Design review of a minibinder against a bacterial attachment protein

A leucine on the surface of a helix is the most distinctive residue of this site, a hydrophobic side chain among mostly polar and charged neighbours. The target is a bacterial attachment protein, or possibly one domain of it, and the binder is a 64-residue miniprotein. All structures and binding effects here are computed predictions, with no experimental measurements behind them.

Target sequence: MLSHNALVVVADGHQAILFRNVAPQGIELSELERLGPKHLQDESQGKQPEETTPKDEDEATFAKQLAERLNRMALQNKIEHLVIIADPSTLGTMRKHYHKVLEQKLVRELSKTLTSASATDIAAALS

Starting binder: QSYLDNLEEYDEDTAEYAFKLLAEDPEASPEDRRFARSILDAKIPLEEMRRLWREYRAARRAAQ

The two are predicted to dock like this:
């Protein structure tokens, strides 16, 4: 059972889509925003890749920055319950960077790549 | 920057993390970022962090 207002983050190494469960009971996901590397670079002190970095380093940087954004949201009391859906590599990197305040909000991790899925399909995966 | 609104409730690890976030926040004022870095560099006890933050916030409100 997913709580009303739960934050559902669907990510891969290049993007994240944030949803809110707007259903009072059950699951109905409303998209809040989509984040790419440029969106998260502002939150990491303006660090800019000057050259094309290896793909794995870019994806690890994105996963770290995404985790740090979620940590900030947790400290701001914007997260009561959190679900993260991402491929194993992205999840593994994010876990290294969760602060304990965020970990306390995490109710589920789902190891799947669903960044191209519809909100309906994502909701079905969480059922 | 609301992530420091709960400073009185944080343990030392969480307080340090919150100041690191403020020091690195591109949307924060240069003054706030400098203050946060000074707190981290001073390596002071949690109660001193709380006191200095209260004083800093009061001074900033008075200057507005």
């Amino acid at each position: 059972m997913l709580s009303h207002n739960a934050l559902v983050v669907v990510a891969d190494g290049h993007q994240a889509i944030l949803f809110r469960n707007v259903a009072p009971q059950g699951i109905e996901l409303s998209e809040l925003e989509r984040l790419g590397p440029k969106h998260l670079q502002d939150e990491s002190q303006g660090k800019q890749p000057e050259e094309t970095t290896p793909k794995d380093e870019d994806e690890a940087t994105f996963a770290k920055q995404l985790a740090e954004r979620l940590n900030r949201m947790a400290l701001q009391n914007k997260i009561e319950h959190l679900v993260i859906i991402a491929d194993p590599s992205t999840l593994g990197t994010m876990r290294k960077h969760y602060h304990k305040v965020l970990e306390q909000k995490l109710v589920r991790e789902l190891s799947k790549t669903l960044t191209s899925a519809s909100a309906t399909d994502i909701a079905a995966a969480l059922s | 920057q609301s992530y420091l609104d709960n400073l009185e409730e944080y343990d030392e690890d969480t307080a340090e993390y919150a100041f690191k976030l403020l020091a690195e926040d591109p949307e924060a004022s240069p003054e706030d970022r400098r203050f946060a870095r000074s707190i981290l560099d001073a390596k002071i006890p949690l109660e001193e962090m709380r006191r200095l933050w209260r004083e800093y916030r009061a001074a900033r409100r008075a200057a507005q």

That leucine is target L75. In the starting model, binder Y3 rests against L75 and Q76 from the N-terminal loop, and binder D11 forms a salt bridge with target K100. Along the binder's second helix, D13 hydrogen bonds to target H99, T14 meets target H99 and V101, Y17 lies across target N71, L75 and H99, and L21 leans on target R72. Each variant is made from, and compared with, the parent sequence, meaning the best design up to that point.

D11Y, in the loop before the binder's second helix, reduces predicted binding. The aspartate pairs its negative charge with target K100, whereas the tyrosine variant cannot be placed reliably on the target. A neutral ring cannot form that salt bridge, which is a likely reason for the loss. D11 stays.

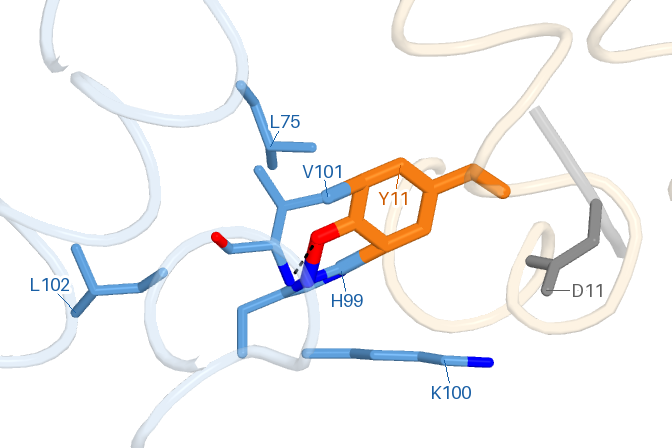
Binder change D11Y, with the old side chain in gray, the new one in orange, and target L75, H99, K100, V101 and L102 in blue. Each close-up shows one of several predicted models, with close polar atoms joined by dashes; the text goes by what most predictions agree on, which may be fewer bonds.

With T14S and P26E together, predicted binding is essentially unchanged. Serine removes a methyl group from the helix position that meets target H99 and V101, and glutamate replaces a loop proline that only grazes target D42. The variant's placement is uncertain, so contacts do not explain the even result. Neither change is kept.

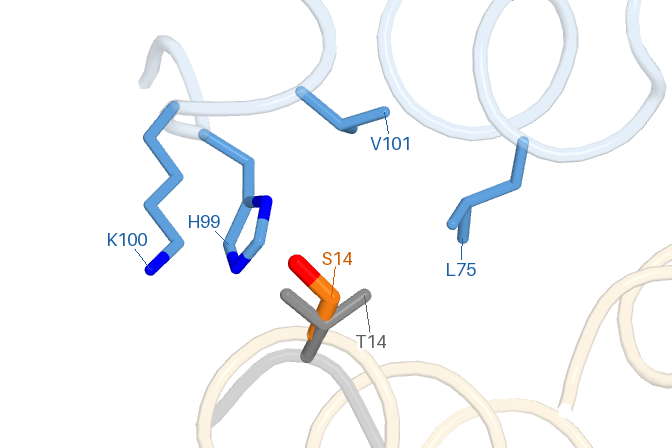
Binder change T14S near target L75, H99, K100 and V101.

E24T, at the end of the second helix, performs about as well as the parent sequence in silico. The glutamate makes only glancing contact with target Q45, and threonine has no lasting partner. Little appears to be given up or gained, and E24 remains.

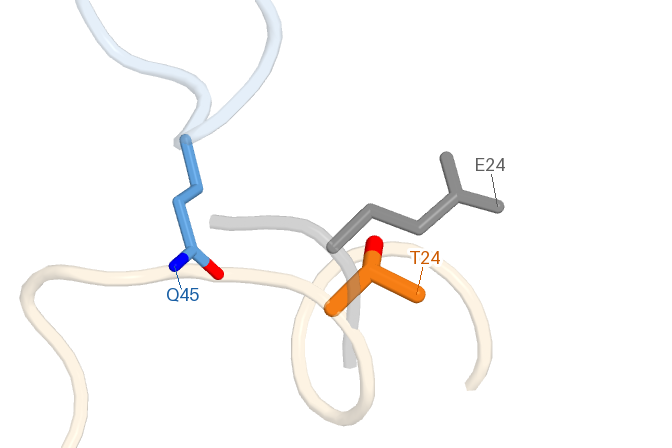
Binder change E24T beside target Q45.

E12L, early in the second helix, improves predicted binding. Neither side chain is in steady contact with the target, although the backbone of binder E24 gains a hydrogen bond to target Q45. Any benefit is probably indirect: leucine suits a helix, and removing a charge between binder D11 and D13 may ease local repulsion. E12L enters the parent sequence.

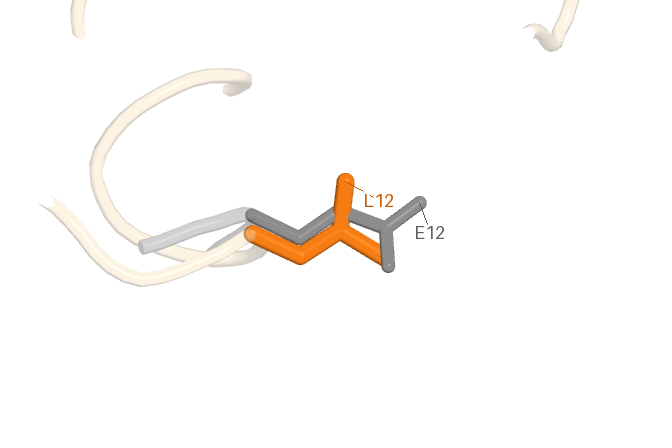
Binder change E12L, with no target residue close enough to be drawn.

D25T, in the loop after the second helix, is computed to be strongly unfavorable. The aspartate only brushes target Q45, yet the threonine variant has no dependable binding arrangement. So faint a contact does not account for the loss. Aspartate often stabilizes turns by bonding to nearby backbone, and it may do so here. The change is dropped.

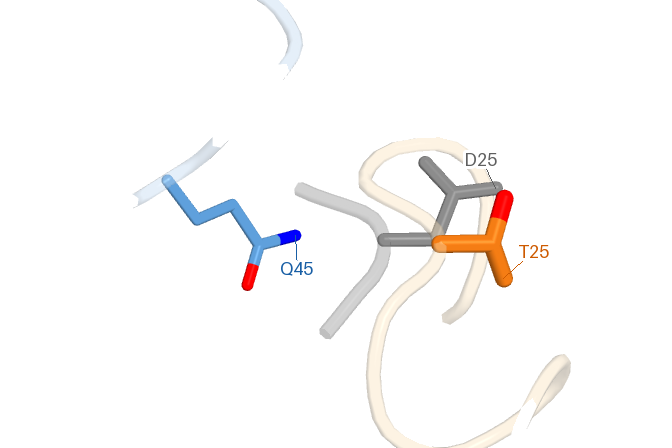
Binder change D25T near target Q45, overlaid on the parent sequence's pose.

Y17I, in the middle of the second helix, sharply reduces predicted binding. The tyrosine hydrogen bonds to target N71 while lying against N71, L75 and H99; with isoleucine, the binder's position becomes uncertain. Isoleucine is hydrophobic but has no flat ring or hydroxyl, so hydrophobicity alone seems insufficient. Y17 is retained.

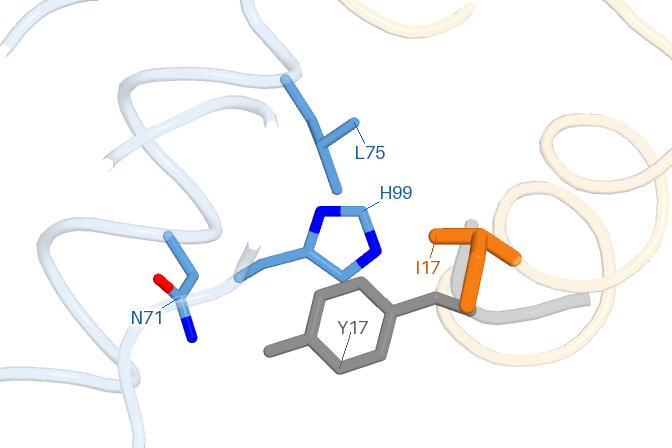
Binder change Y17I near target N71, L75 and H99, overlaid on the parent sequence's pose.

L21V, one helical turn further on, outperforms the parent sequence in silico by a wide margin. Leucine contacts target R72, while valine contacts both R72 and L75, and binder A18 now settles against L75 too. Binder E24 loses its backbone hydrogen bond and its packing with target Q45. The shorter side chain plausibly lets the helix sit closer over L75, burying enough hydrophobic surface to outweigh that loss. L21V joins E12L in the parent sequence.

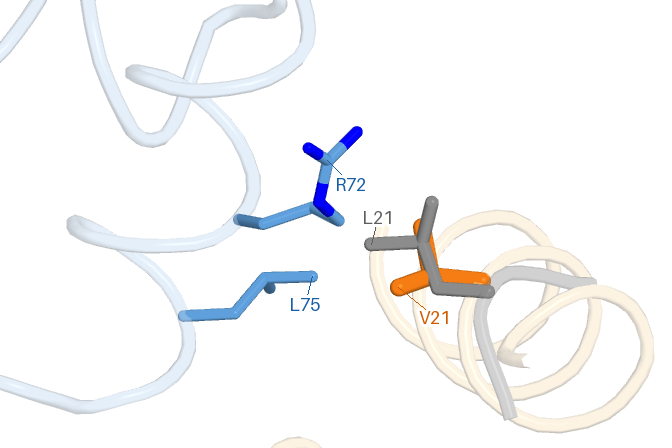
Binder change L21V beside target R72 and L75.

The variant combining Y17H and P26Y underperforms heavily in silico. In the parent sequence, Y17 still bonds to target N71 and covers L75 and H99, while loop residue P26 skims target E43. The variant gives no trustworthy picture of the complex. Histidine is aromatic but shorter than tyrosine and may not span the same partners, though its effect cannot be separated from the loss of the proline. Both changes are discarded.

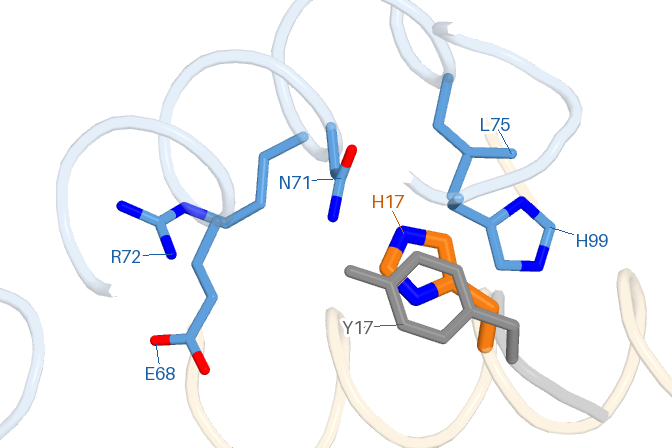
Binder change Y17H among target E68, N71, R72, L75 and H99.

When A18L and V21Y are made together in the second helix, predicted binding is greatly reduced. Both original side chains sit against target L75, with V21 also meeting R72, and their replacements cannot be located with confidence. Added bulk probably crowds a close fit, but either change could be responsible. A18 and V21 stay.

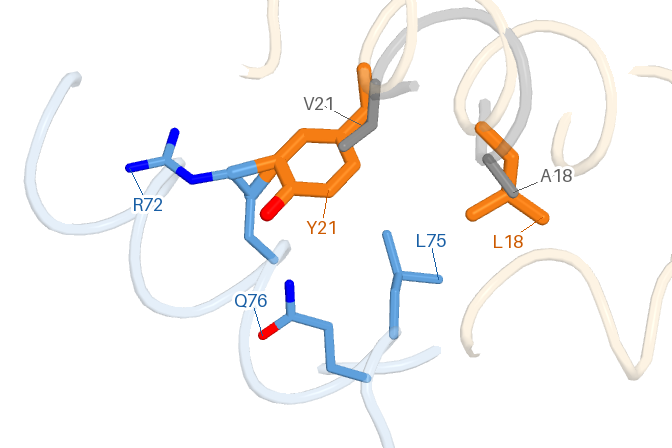
Binder changes A18L and V21Y facing target R72, L75 and Q76.

Y17S is computed to be highly unfavorable. Serine keeps a hydroxyl at this helix position, but presumably too near the backbone to reach target N71, and it offers no ring to L75 or H99. No well-defined complex emerges, and the parent sequence keeps its tyrosine.

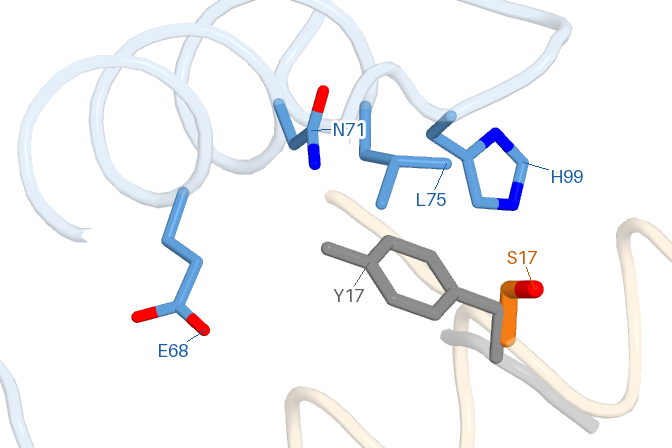
Binder change Y17S near target E68, N71, L75 and H99.

D25H brings a large drop in predicted binding. This loop aspartate has no persistent target contact in the current parent sequence, and the histidine variant's docking is unresolved, so the interface offers no explanation. Since threonine and histidine both fare poorly, a role for D25 in shaping the binder's own loop is a reasonable inference. It is left in place.

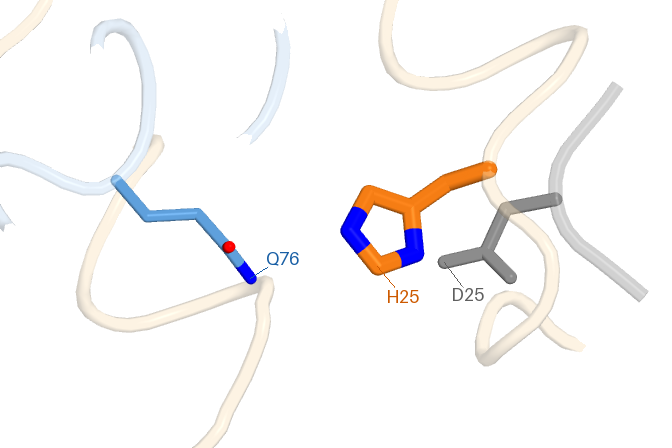
Binder change D25H with target Q76, overlaid on the parent sequence's pose.

S2L, in the N-terminal loop, substantially underperforms the parent sequence in silico. Serine lightly touches target L75 and Q76. Leucine instead lies against target V107, the binder shifts, and binder Y3 loses the contact it has by now made with target R72. The new hydrophobic side chain may favor a different patch at the expense of the existing fit. It is not carried forward.

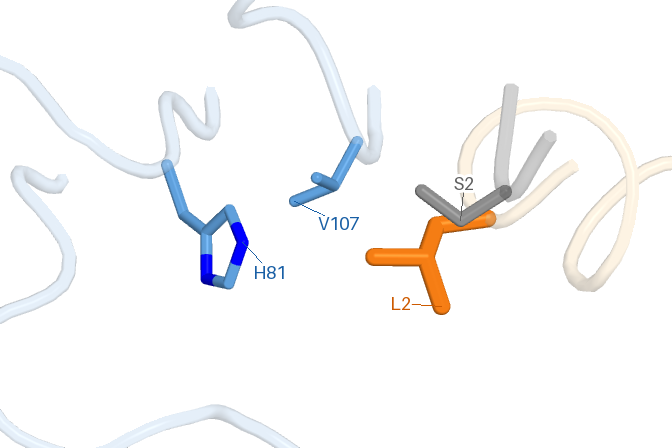
Binder change S2L near target H81 and V107, with the earlier binder overlaid on the variant's pose.

Pairing Y3F with Y10W, both in binder loops, leaves predicted binding much reduced. Y3 contacts target R72, L75 and Q76, whereas phenylalanine keeps only L75 and Q76. Tryptophan touches L75 as Y10 does, and binder N6 gains a hydrogen bond to the L75 backbone. The missing R72 contact or the larger ring could be the cost, but neither change is tested alone. Both tyrosines are kept.

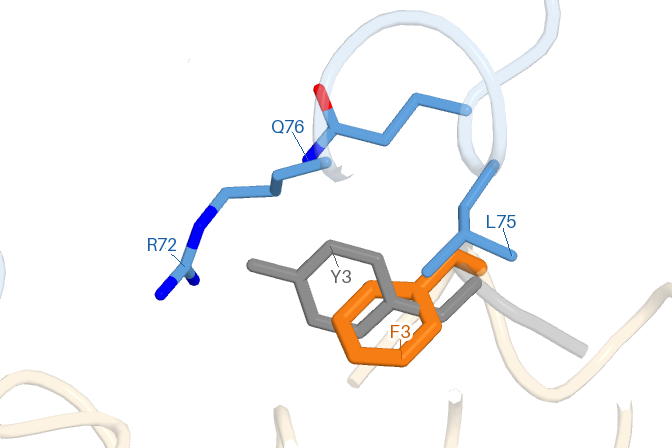
Binder change Y3F beside target R72, L75 and Q76.

T14E, in the second helix, is strongly unfavorable in the computation. Threonine rests on target H99 in the parent sequence, while glutamate contacts K100 and V101 instead, without forming a salt bridge to the lysine. The earlier serine-containing variant is roughly neutral, so the likelier problem is a longer, charged side chain beside hydrophobic V101 and the binder's own aspartates. T14 remains.

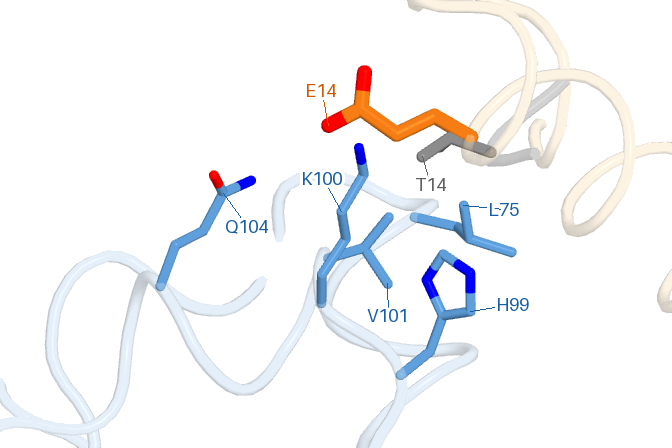
Binder change T14E among target L75, H99, K100, V101 and Q104.

D11S with D13N reduces predicted binding steeply. Loop residue D11 supplies the salt bridge to target K100, and helix residue D13 bonds to target H99 while touching K100. With both neutralized, the model finds no convincing placement. Lost charge complementarity would agree with the D11Y result, although the share due to D13N is unknown. Both aspartates stay.

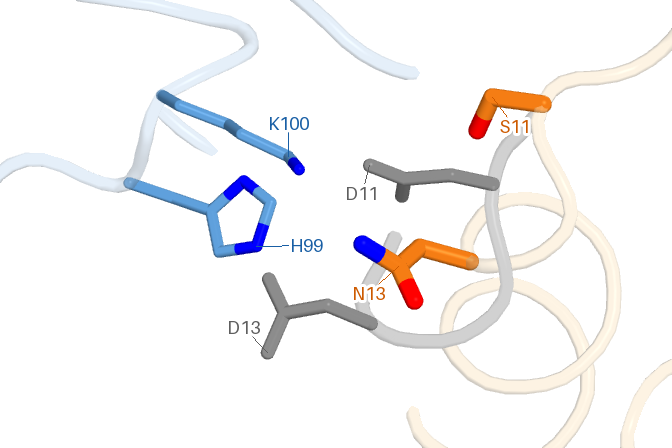
Binder changes D11S and D13N near target H99 and K100, overlaid on the parent sequence's pose.

S2N with E27G, both in loops, outperforms the parent sequence in silico. Where serine merely grazes target L75 and Q76, asparagine sits against Q76 and hydrogen bonds to it, a natural role for an amide. Binder position 27 has no stable target contact before or after. The new bond is the visible explanation, but glycine could also help its loop turn, so the gain belongs to the pair. Both are adopted.

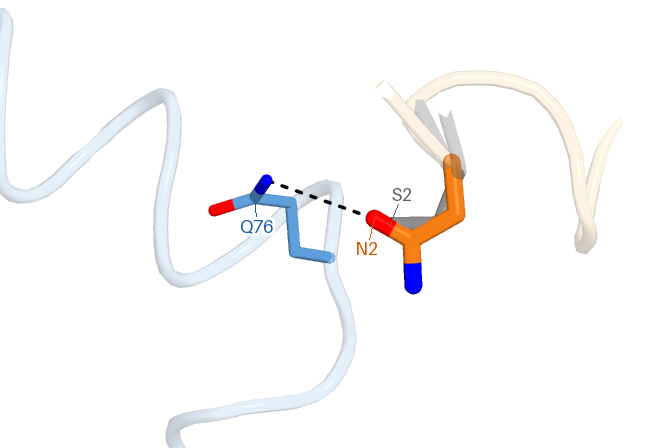
Binder change S2N beside target Q76.

The best design overall carries S2N, E12L, L21V and E27G. Its predicted binding is greatly improved over the start, and its interface is modelled with confidence.

Final binder: QNYLDNLEEYDLDTAEYAFKVLAEDPGASPEDRRFARSILDAKIPLEEMRRLWREYRAARRAAQ

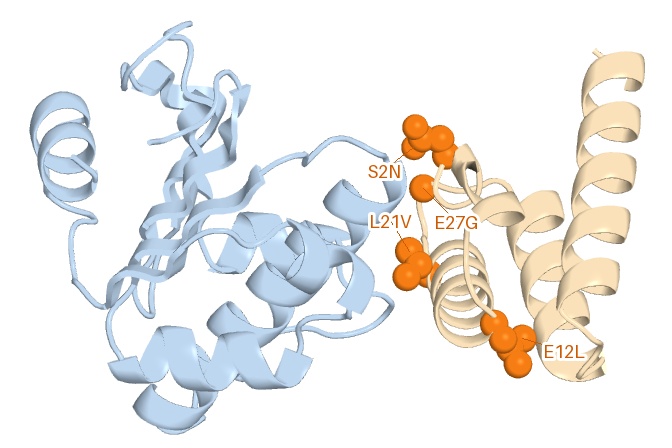
The final complex, with the target in pale blue, the binder in pale orange, and side chains that differ from the start as orange spheres.

The predictions favor a binder that closely surrounds target L75, here with Y3, Y10, Y17, A18 and V21. Tyrosine is preferred at binder position 17, where it combines broad packing with a hydrogen bond to target N71. Compact hydrophobic side chains appear to suit positions 18 and 21, with the clearest evidence for valine over leucine at 21. Around this core, the favored contacts are polar: binder D11 and D13 face target K100 and H99, a small neutral residue at 14 meets H99, and binder N2 and N6 hydrogen bond to target Q76 and N77 respectively. Binder E24 touches target Q45 in the final model, but that contact seems dispensable.

The same predictions argue against replacing Y17, enlarging positions 18 and 21 together, removing the negative charge facing target K100, placing glutamate at 14 or leucine at 2, and exchanging Y3 and Y10 together for other aromatics. Away from the main contacts, they favor leucine at 12 and keeping aspartate at 25, probably because these support the binder's own shape.